The target is a response regulator from Cyanophyceae.

Target sequence: MDAALEENQKFDILIVDDVRDNIRLLSDLLVKQGYNVRKATTGGMALRAIEALAPDLILLDIKMADMNGYEICSSLKANPSTCAIPVIFLSAADELADKVKAFQVGGIDYIPKPFHLDEVLIKVKTQLTIYQLRQQLEECESQLQQALNQLRALGQ

Starting minibinder sequence: QPLPFKNPEVREALVDAISKELGISKDQADFMVELVEEGDSLENIRLNNGLSKKEAKEFLDLFKEYYKKQ

Folding the sequences together gives this model.
Amino acid sequence: MDAALEENQKFDILIVDDVRDNIRLLSDLLVKQGYNVRKATTGGMALRAIEALAPDLILLDIKMADMNGYEICSSLKANPSTCAIPVIFLSAADELADKVKAFQVGGIDYIPKPFHLDEVLIKVKTQLTIYQLRQQLEECESQLQQALNQLRALGQ
Amino acid sequence: QPLPFKNPEVREALVDAISKELGISKDQADFMVELVEEGDSLENIRLNNGLSKKEAKEFLDLFKEYYKKQ
């Protein structure tokens, strides 16, 4: 197994789309890259899945029968326990208003339908890399604070 | 490992049994069966559907029972 596939096995991606063929296409692609993939066909399932285990990235369809993807993203961004999770919207092509709205509600990017597989892979990898770097920075900052606190204790 | 059903009547009976046993919609039960057929992990199916480990075992036991019947 190549080193990139082993590295990707650390990441959990949640796909949310009420069209099962879309889920299947994206899942087959991402699993082949070594990612762990979870799947939801409704907004309600997605929210339960996120509560059960926070994913590292969410691919989120905008139009679903039970819930609007923008509303889901807004609620995730308003909650401190989930606001850091990157959300990439899956959108019907050609609507500029949908692109602007996606970023306004806190989505980090969008992928138009029909999917171009190279675009999906690049955008997912980019956002997971950024997410991982942010997590590493937070850990490093915490370790620095701990070291500073230890030095202050010695000066007492 | 994929485990596609060959007999659609037995598969539909399984979907109905899962829906009744777990108290979930037939569409949700159908998706869970589809995911097992495609080889998805039981743990992912459990987490996404909010199932306890006991409920996930009940689901898998029903799947195996009906899969043998076909």

All structures and outcomes here are computed predictions, untested in the lab.

Problem: What does F31T/L47M, in binder helices 2 and 3, do to the starting sequence?

Solution: The design is predicted to bind far worse. Binder F31 normally rests against target R20, K39, T41 and M45, and binder L47 against target A52 and L53. The variant has no reliable placement. Threonine probably cannot fill the ring's space, though methionine may contribute too. The start remains the parent sequence.

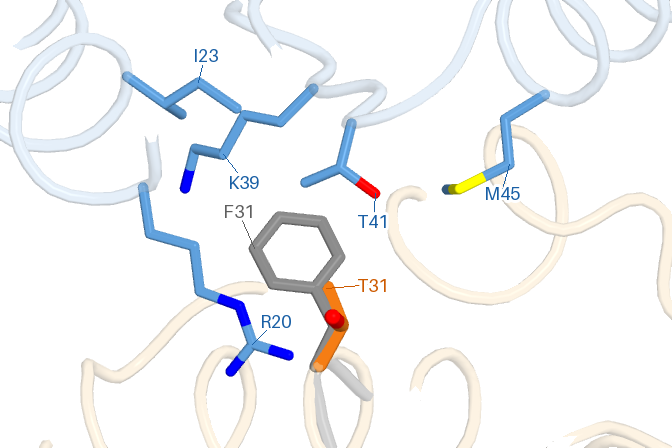
F31T laid onto the parent's pose near target R20, K39, T41 and M45, with the old side chain gray, the new one orange and target residues blue. These views use one predicted model apiece and draw its polar contacts as dashes; the text counts only contacts that most of the models share.

Problem: What about serine at the same helix 2 position, paired with a helix 3 mutation in F31S/N44D?

Solution: Predicted binding is again far worse, with no dependable pose. Besides losing its ring, the binder loses the N44 amide, which lies against target R38 and hydrogen-bonds to the target's V37 backbone. Aspartate cannot donate a hydrogen bond as asparagine can, so either mutation could be responsible.

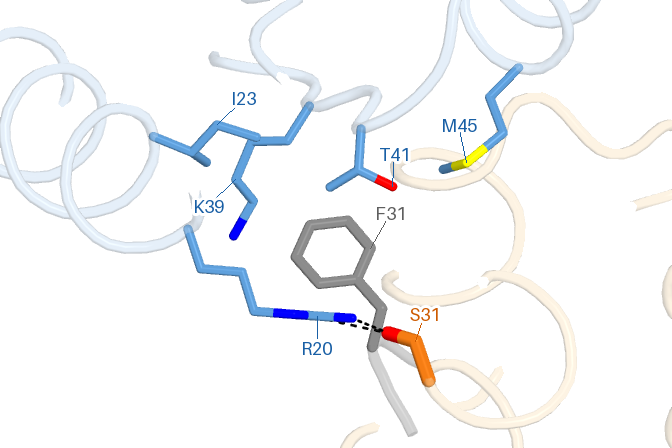
F31S beside target R20, I23, K39, T41 and M45.

Problem: How does D30E/N49K, which lengthens side chains in helices 2 and 3, compare?

Solution: It is predicted to bind far worse, and its position is uncertain. In the parent, binder D30 forms a salt bridge with target R20, while binder N49 only grazes target M45. The longer acid may fit poorly, or the new lysine may be repelled by target K39.

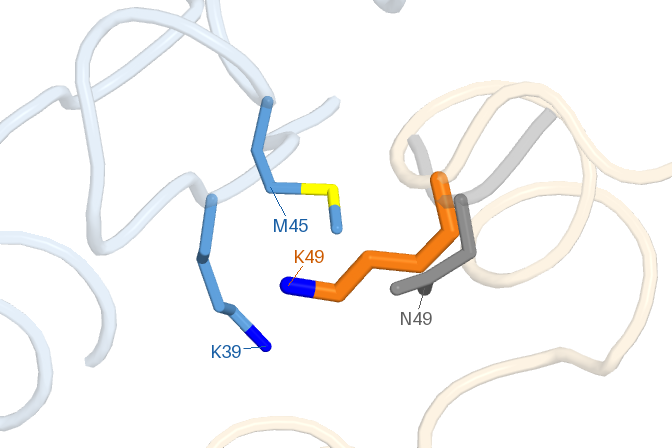
N49K near target K39 and M45.

Problem: What happens when E38R/L47F reverses a charge in helix 2 and adds a ring to helix 3?

Solution: Worse binding is predicted. Binder E38 pairs with target R24, which an arginine would likely repel. Phenylalanine may also be too bulky for leucine's spot by target A52 and L53, but there is no trustworthy pose to check either idea.

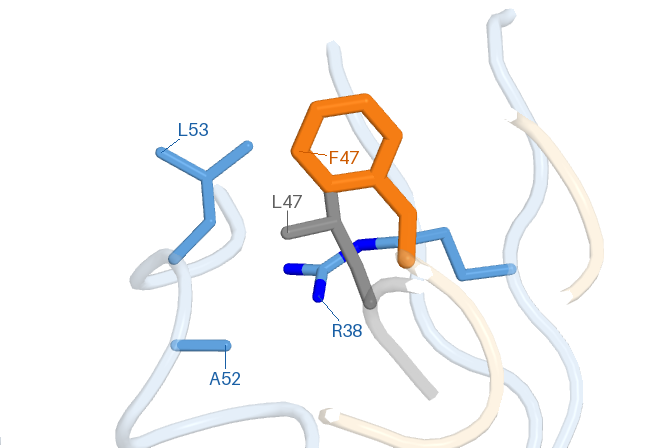
L47F with target R38, A52 and L53.

Problem: E34Q/E38S neutralizes two acids on helix 2. What follows?

Solution: This design is expected to bind worse and cannot be placed with confidence. The parent's E34 forms salt bridges with target R20 and R24, and its E38 also engages that R24. Glutamine and serine can hydrogen-bond, but these arginines seem to prefer a negative charge.

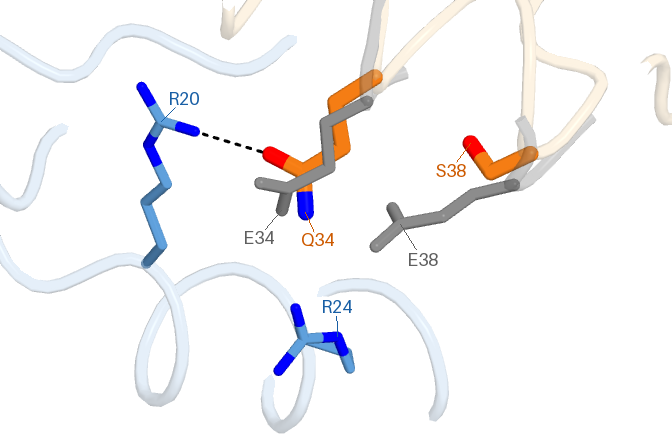
E34Q/E38S opposite target R20 and R24.

Problem: What is the effect of N48E/L62Y, in helices 3 and 4?

Solution: The design is predicted to bind better and becomes the parent sequence. Like the asparagine, binder E48 touches target R38 and hydrogen-bonds to the target's K39 backbone. It gives up a hydrogen bond to target R38 and contact with A49, but now leans on K39, while binder N44 gains a hydrogen bond to target N36. An acid plausibly suits this basic patch. Binder Y62 makes no lasting target contact, though it could help indirectly.

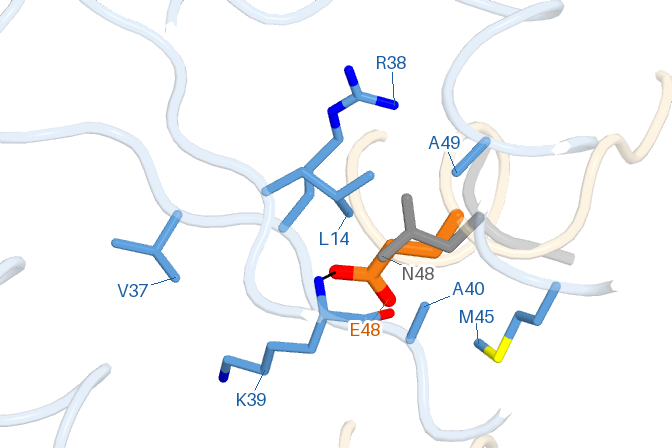
N48E among target V37, R38, K39, M45 and A49.

Problem: How does the new parent respond to shorter helix 2 side chains in E34D/E38S?

Solution: Modelled binding gets worse. Binder D34 keeps the salt bridges to target R20 and R24, whereas binder S38 no longer reaches that R24. The missing acid at binder position 38 is the likelier cause, although it is not changed alone.

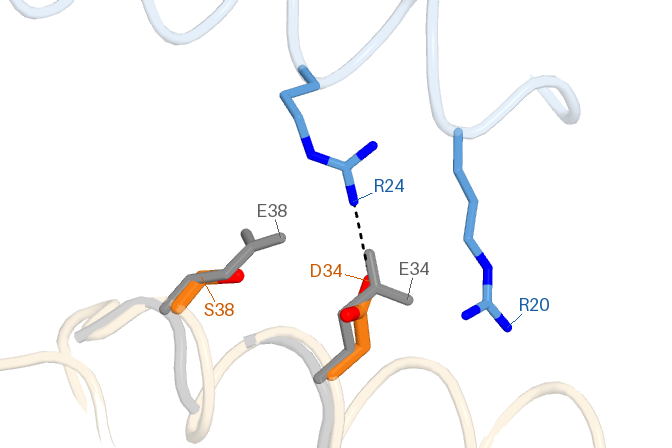
E34D/E38S with target R20 and R24.

Problem: What if E38Y/E48Y puts tyrosines on helices 2 and 3?

Solution: The prediction is far worse binding, with no settled pose. The binder loses the charge facing target R24 and the acid lying against target R38 and K39. Large neutral rings probably match these basic sites poorly in both shape and charge.

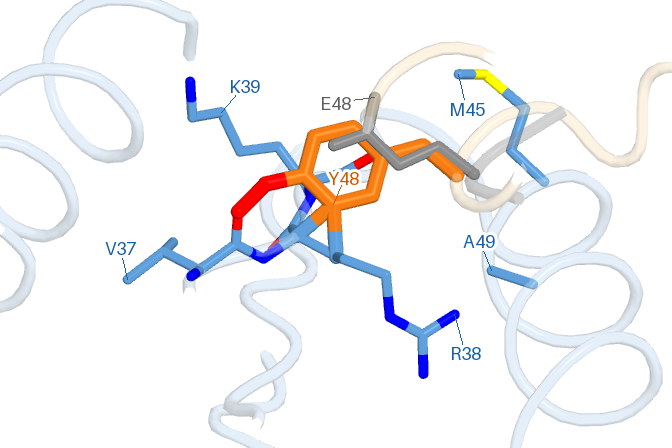
E48Y near target R38, K39, M45 and A49.

Problem: Where does D30E/D40S, in helix 2 and the following loop, leave the design?

Solution: It is predicted to bind far worse, and no reliable complex emerges. Binder D30 and D40 form salt bridges with target R20 and K39, respectively, and serine cannot maintain the latter. D30E has now appeared in two large setbacks, hinting that length matters there, but each time with another mutation.

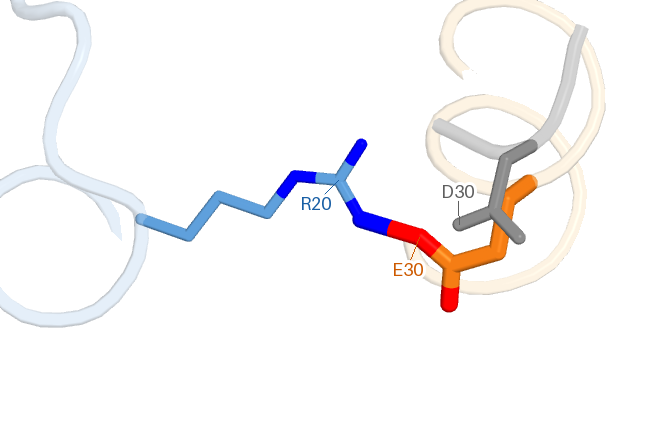
D30E next to target R20.

Problem: What comes of N44G/E48L, both in helix 3?

Solution: Binding is computed to be far worse, leaving the pose unresolved. Binder N44 hydrogen-bonds to target N36 and the V37 backbone, and binder E48 to the target's K39 backbone. Neither replacement has a side chain able to do this, so the hold on that strand probably goes. Glycine may also loosen the helix.

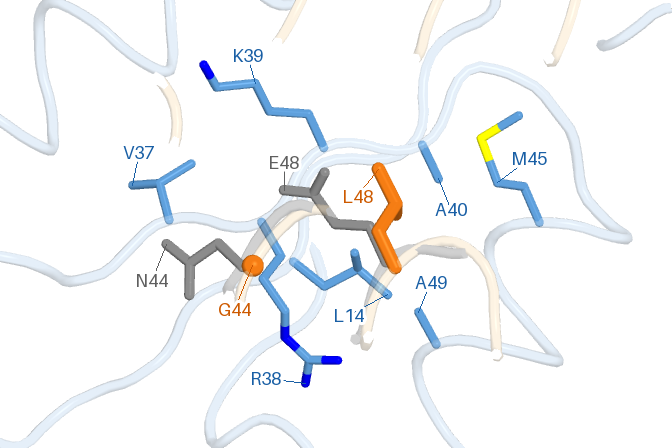
N44G/E48L alongside target V37, R38, K39 and M45.

Problem: How does F31K/L47E, which puts charges on helices 2 and 3, fare?

Solution: This variant is expected to bind far worse and lacks a credible placement. Lysine replaces the ring beside target R20 and K39, where it would meet like charges. Glutamate replaces the leucine touching target R38, A52 and L53, a partly nonpolar surface that probably favors hydrocarbon.

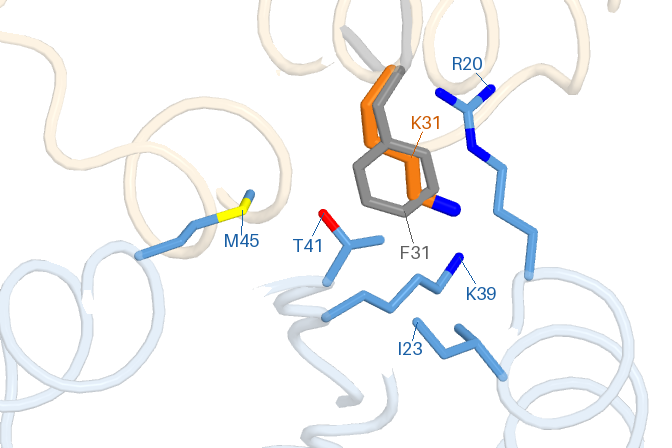
F31K laid onto the parent's pose, with target R20, K39, T41 and M45.

Problem: What does D30Y/E48Q do by replacing acids in helices 2 and 3?

Solution: It makes predicted binding worse. Binder Q48 preserves the glutamate's contacts and also reaches target M45. Binder Y30, however, loses the salt bridge to target R20, and binder D27 loses both its salt bridge and its backbone hydrogen bond to that arginine. The damage seems to center there.

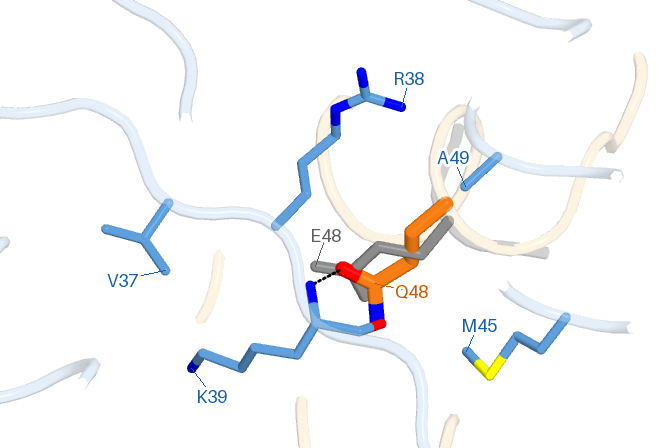
E48Q beside target R38, K39, M45 and A49.

Problem: And E34P/L47I, with proline in helix 2 and isoleucine in helix 3?

Solution: Far worse binding is expected, with no clear docking position. Proline removes the salt bridges to target R20 and R24 and may distort the helix. That could mask any effect of isoleucine's different branching against target A52 and L53.

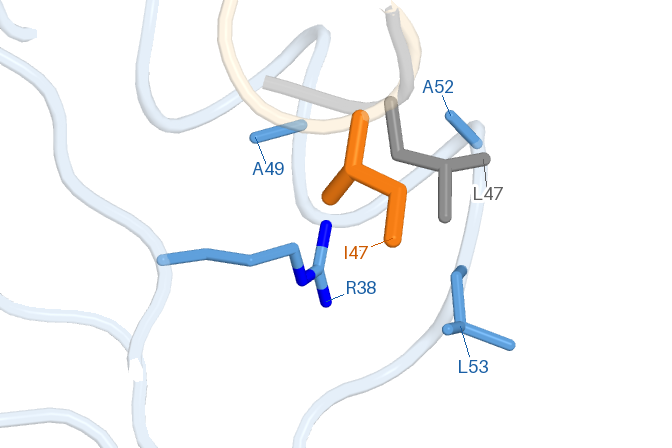
L47I laid onto the parent's pose near target R38, A49, A52 and L53.

Problem: What happens with E48D/F63Y, a shorter acid in helix 3 and an added hydroxyl in helix 4?

Solution: The design is predicted to bind better and takes over as the parent sequence. Binder D48 still sits against target R38 and K39 and keeps the backbone hydrogen bond, while adding a salt bridge to target R38 and contact with A49. The shorter side chain appears to position its charge more usefully. Binder position 63 has no persistent target contact before or after, but a contribution cannot be excluded.

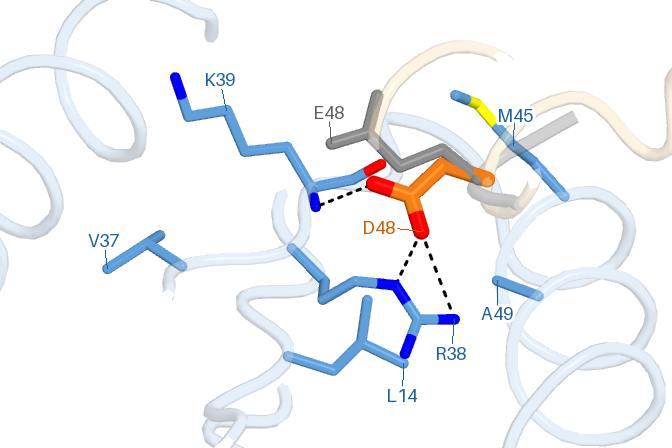
E48D among target V37, R38, K39, M45 and A49.

Problem: How does D30W/E34D, both in helix 2, compare with this parent?

Solution: Its predicted binding is far worse. Binder W30 loses hold of target R20, and binder D34 pairs with that arginine but no longer with target R24. Also gone are binder D27's salt bridge to target R20, binder N44's bond to the target's V37 backbone and binder L47's contact with target R38. Such scattered losses suggest that the whole binder shifts.

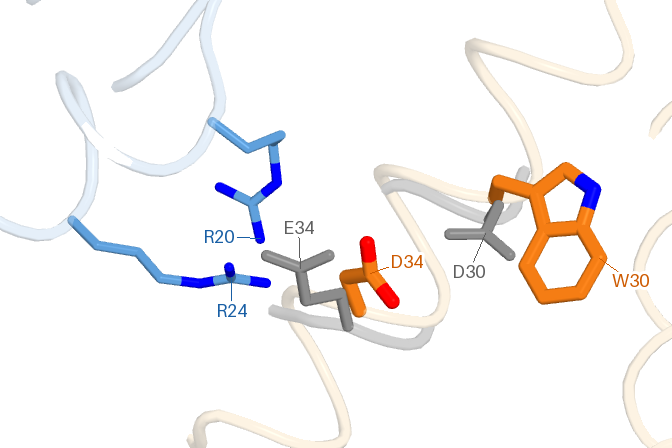
D30W/E34D facing target R20 and R24.

Problem: What does L35T/A56M, in helices 2 and 4, change?

Solution: Better binding is predicted, so this becomes the parent sequence. Binder T35 gives up leucine's contact with target K39, and binder position 56 has no steady partner on the target either way. Elsewhere, binder Q28 now settles against target M45. The contacts do not clearly explain the gain, though the binder's helices may pack differently.

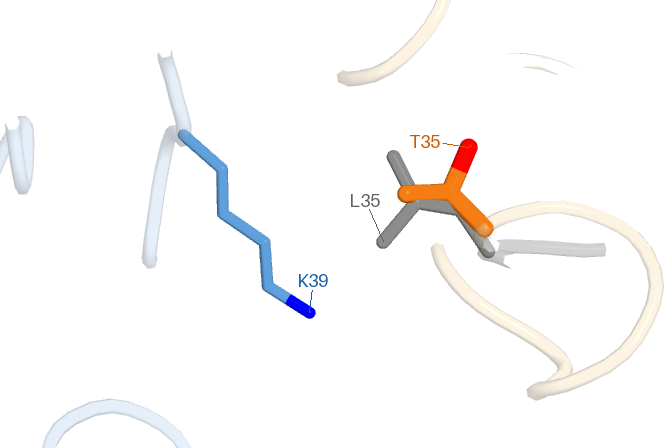
L35T near target K39.

Problem: What if Q28S/D48E shortens a helix 2 side chain and lengthens the helix 3 acid?

Solution: The design is expected to bind worse. Binder S28 loses glutamine's contact with target M45 and its hydrogen bond to target R48. Binder E48 reaches target M45 but drops the salt bridge to target R38, from which binder L47 also parts. Both mutations may carry a cost.

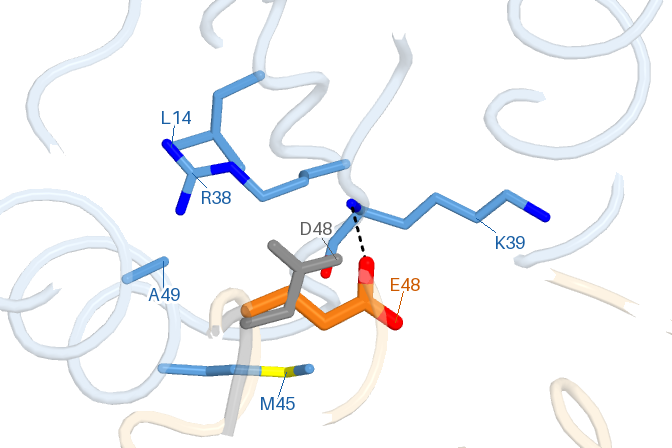
D48E with target L14, R38, K39, M45 and A49.

Problem: How about E34K/L47E, a base in helix 2 and an acid in helix 3?

Solution: Modelled binding is far worse, and the pose is no longer dependable. Lysine brings positive charge where glutamate paired with target R20 and R24. L47E again removes the leucine that covers target A52 and L53. Either mismatch could account for the result.

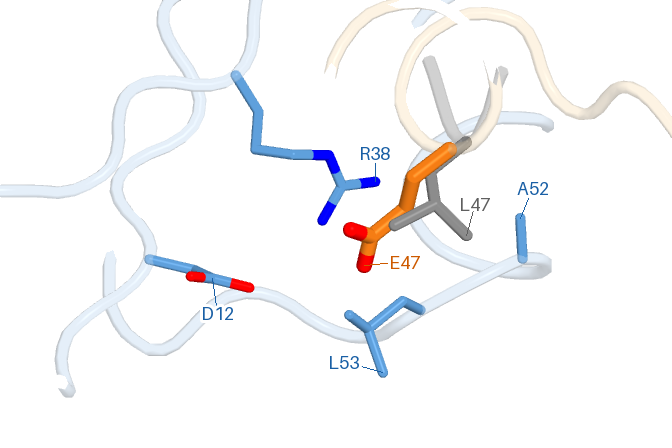
L47E laid onto the parent's pose, with target D12, R38, A52 and L53.

Problem: What results from E38H/D48E, in helices 2 and 3?

Solution: It is predicted to bind worse. Binder H38 trades its salt bridge with target R24 for packing against it and hydrogen bonds to target R24 and D28. Binder E48 moves its salt bridge from target R38 to K39. Binder F31, T35 and D40 gain contacts with target I23, K39 and R24, respectively, while binder E34, N44 and L47 lose theirs with target R24, N36 and R38. The new interactions apparently do not repay the old ones.

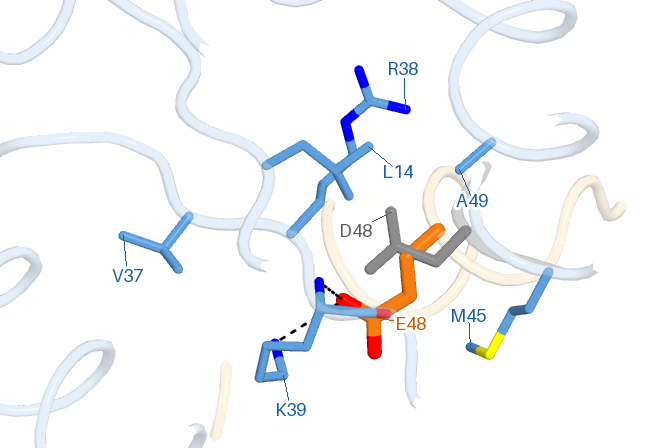
D48E beside target V37, R38, K39, M45 and A49.

The best design overall carries L35T/N48D/A56M/L62Y/F63Y. It has a confidently modelled interface and is predicted to bind far better than the start.

Final sequence: QPLPFKNPEVREALVDAISKELGISKDQADFMVETVEEGDSLENIRLDNGLSKKEMKEFLDYYKEYYKKQ

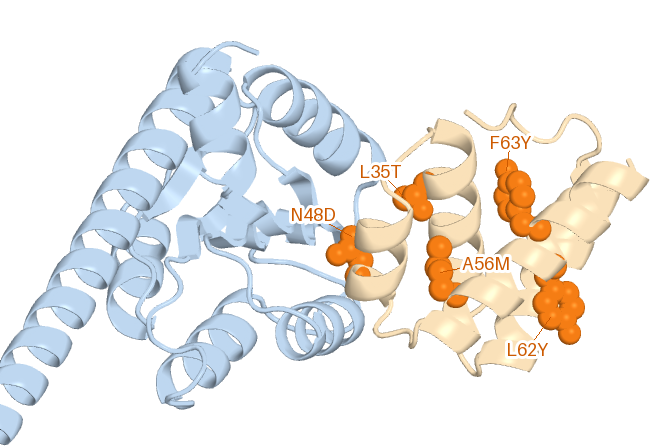
The final complex, with the target pale blue, the binder pale orange and side chains that differ from the start as orange spheres.

The predictions favor an acidic binder face with well-placed hydrophobic anchors, although paired mutations make each position's role an inference. Binder D27, D30, E34 and E38 meet the target's R20 and R24 patch, and binder D40 pairs with target K39. Along the target strand from N36 to K39, the favored binder residues are an amide at 44 and a short acid at 48, both bonding to the backbone. The binder's F31 ring and L47 provide packing, the first around target T41 and M45 and the second on target A52 and L53, while binder Q28 reaches target M45 and R48.

The predictions argue against neutralizing or reversing the helix 2 acids, putting proline in that helix, enlarging binder position 30, stripping the hydrogen-bonding groups from binder positions 44 and 48, or replacing the hydrophobic anchors with polar or charged side chains.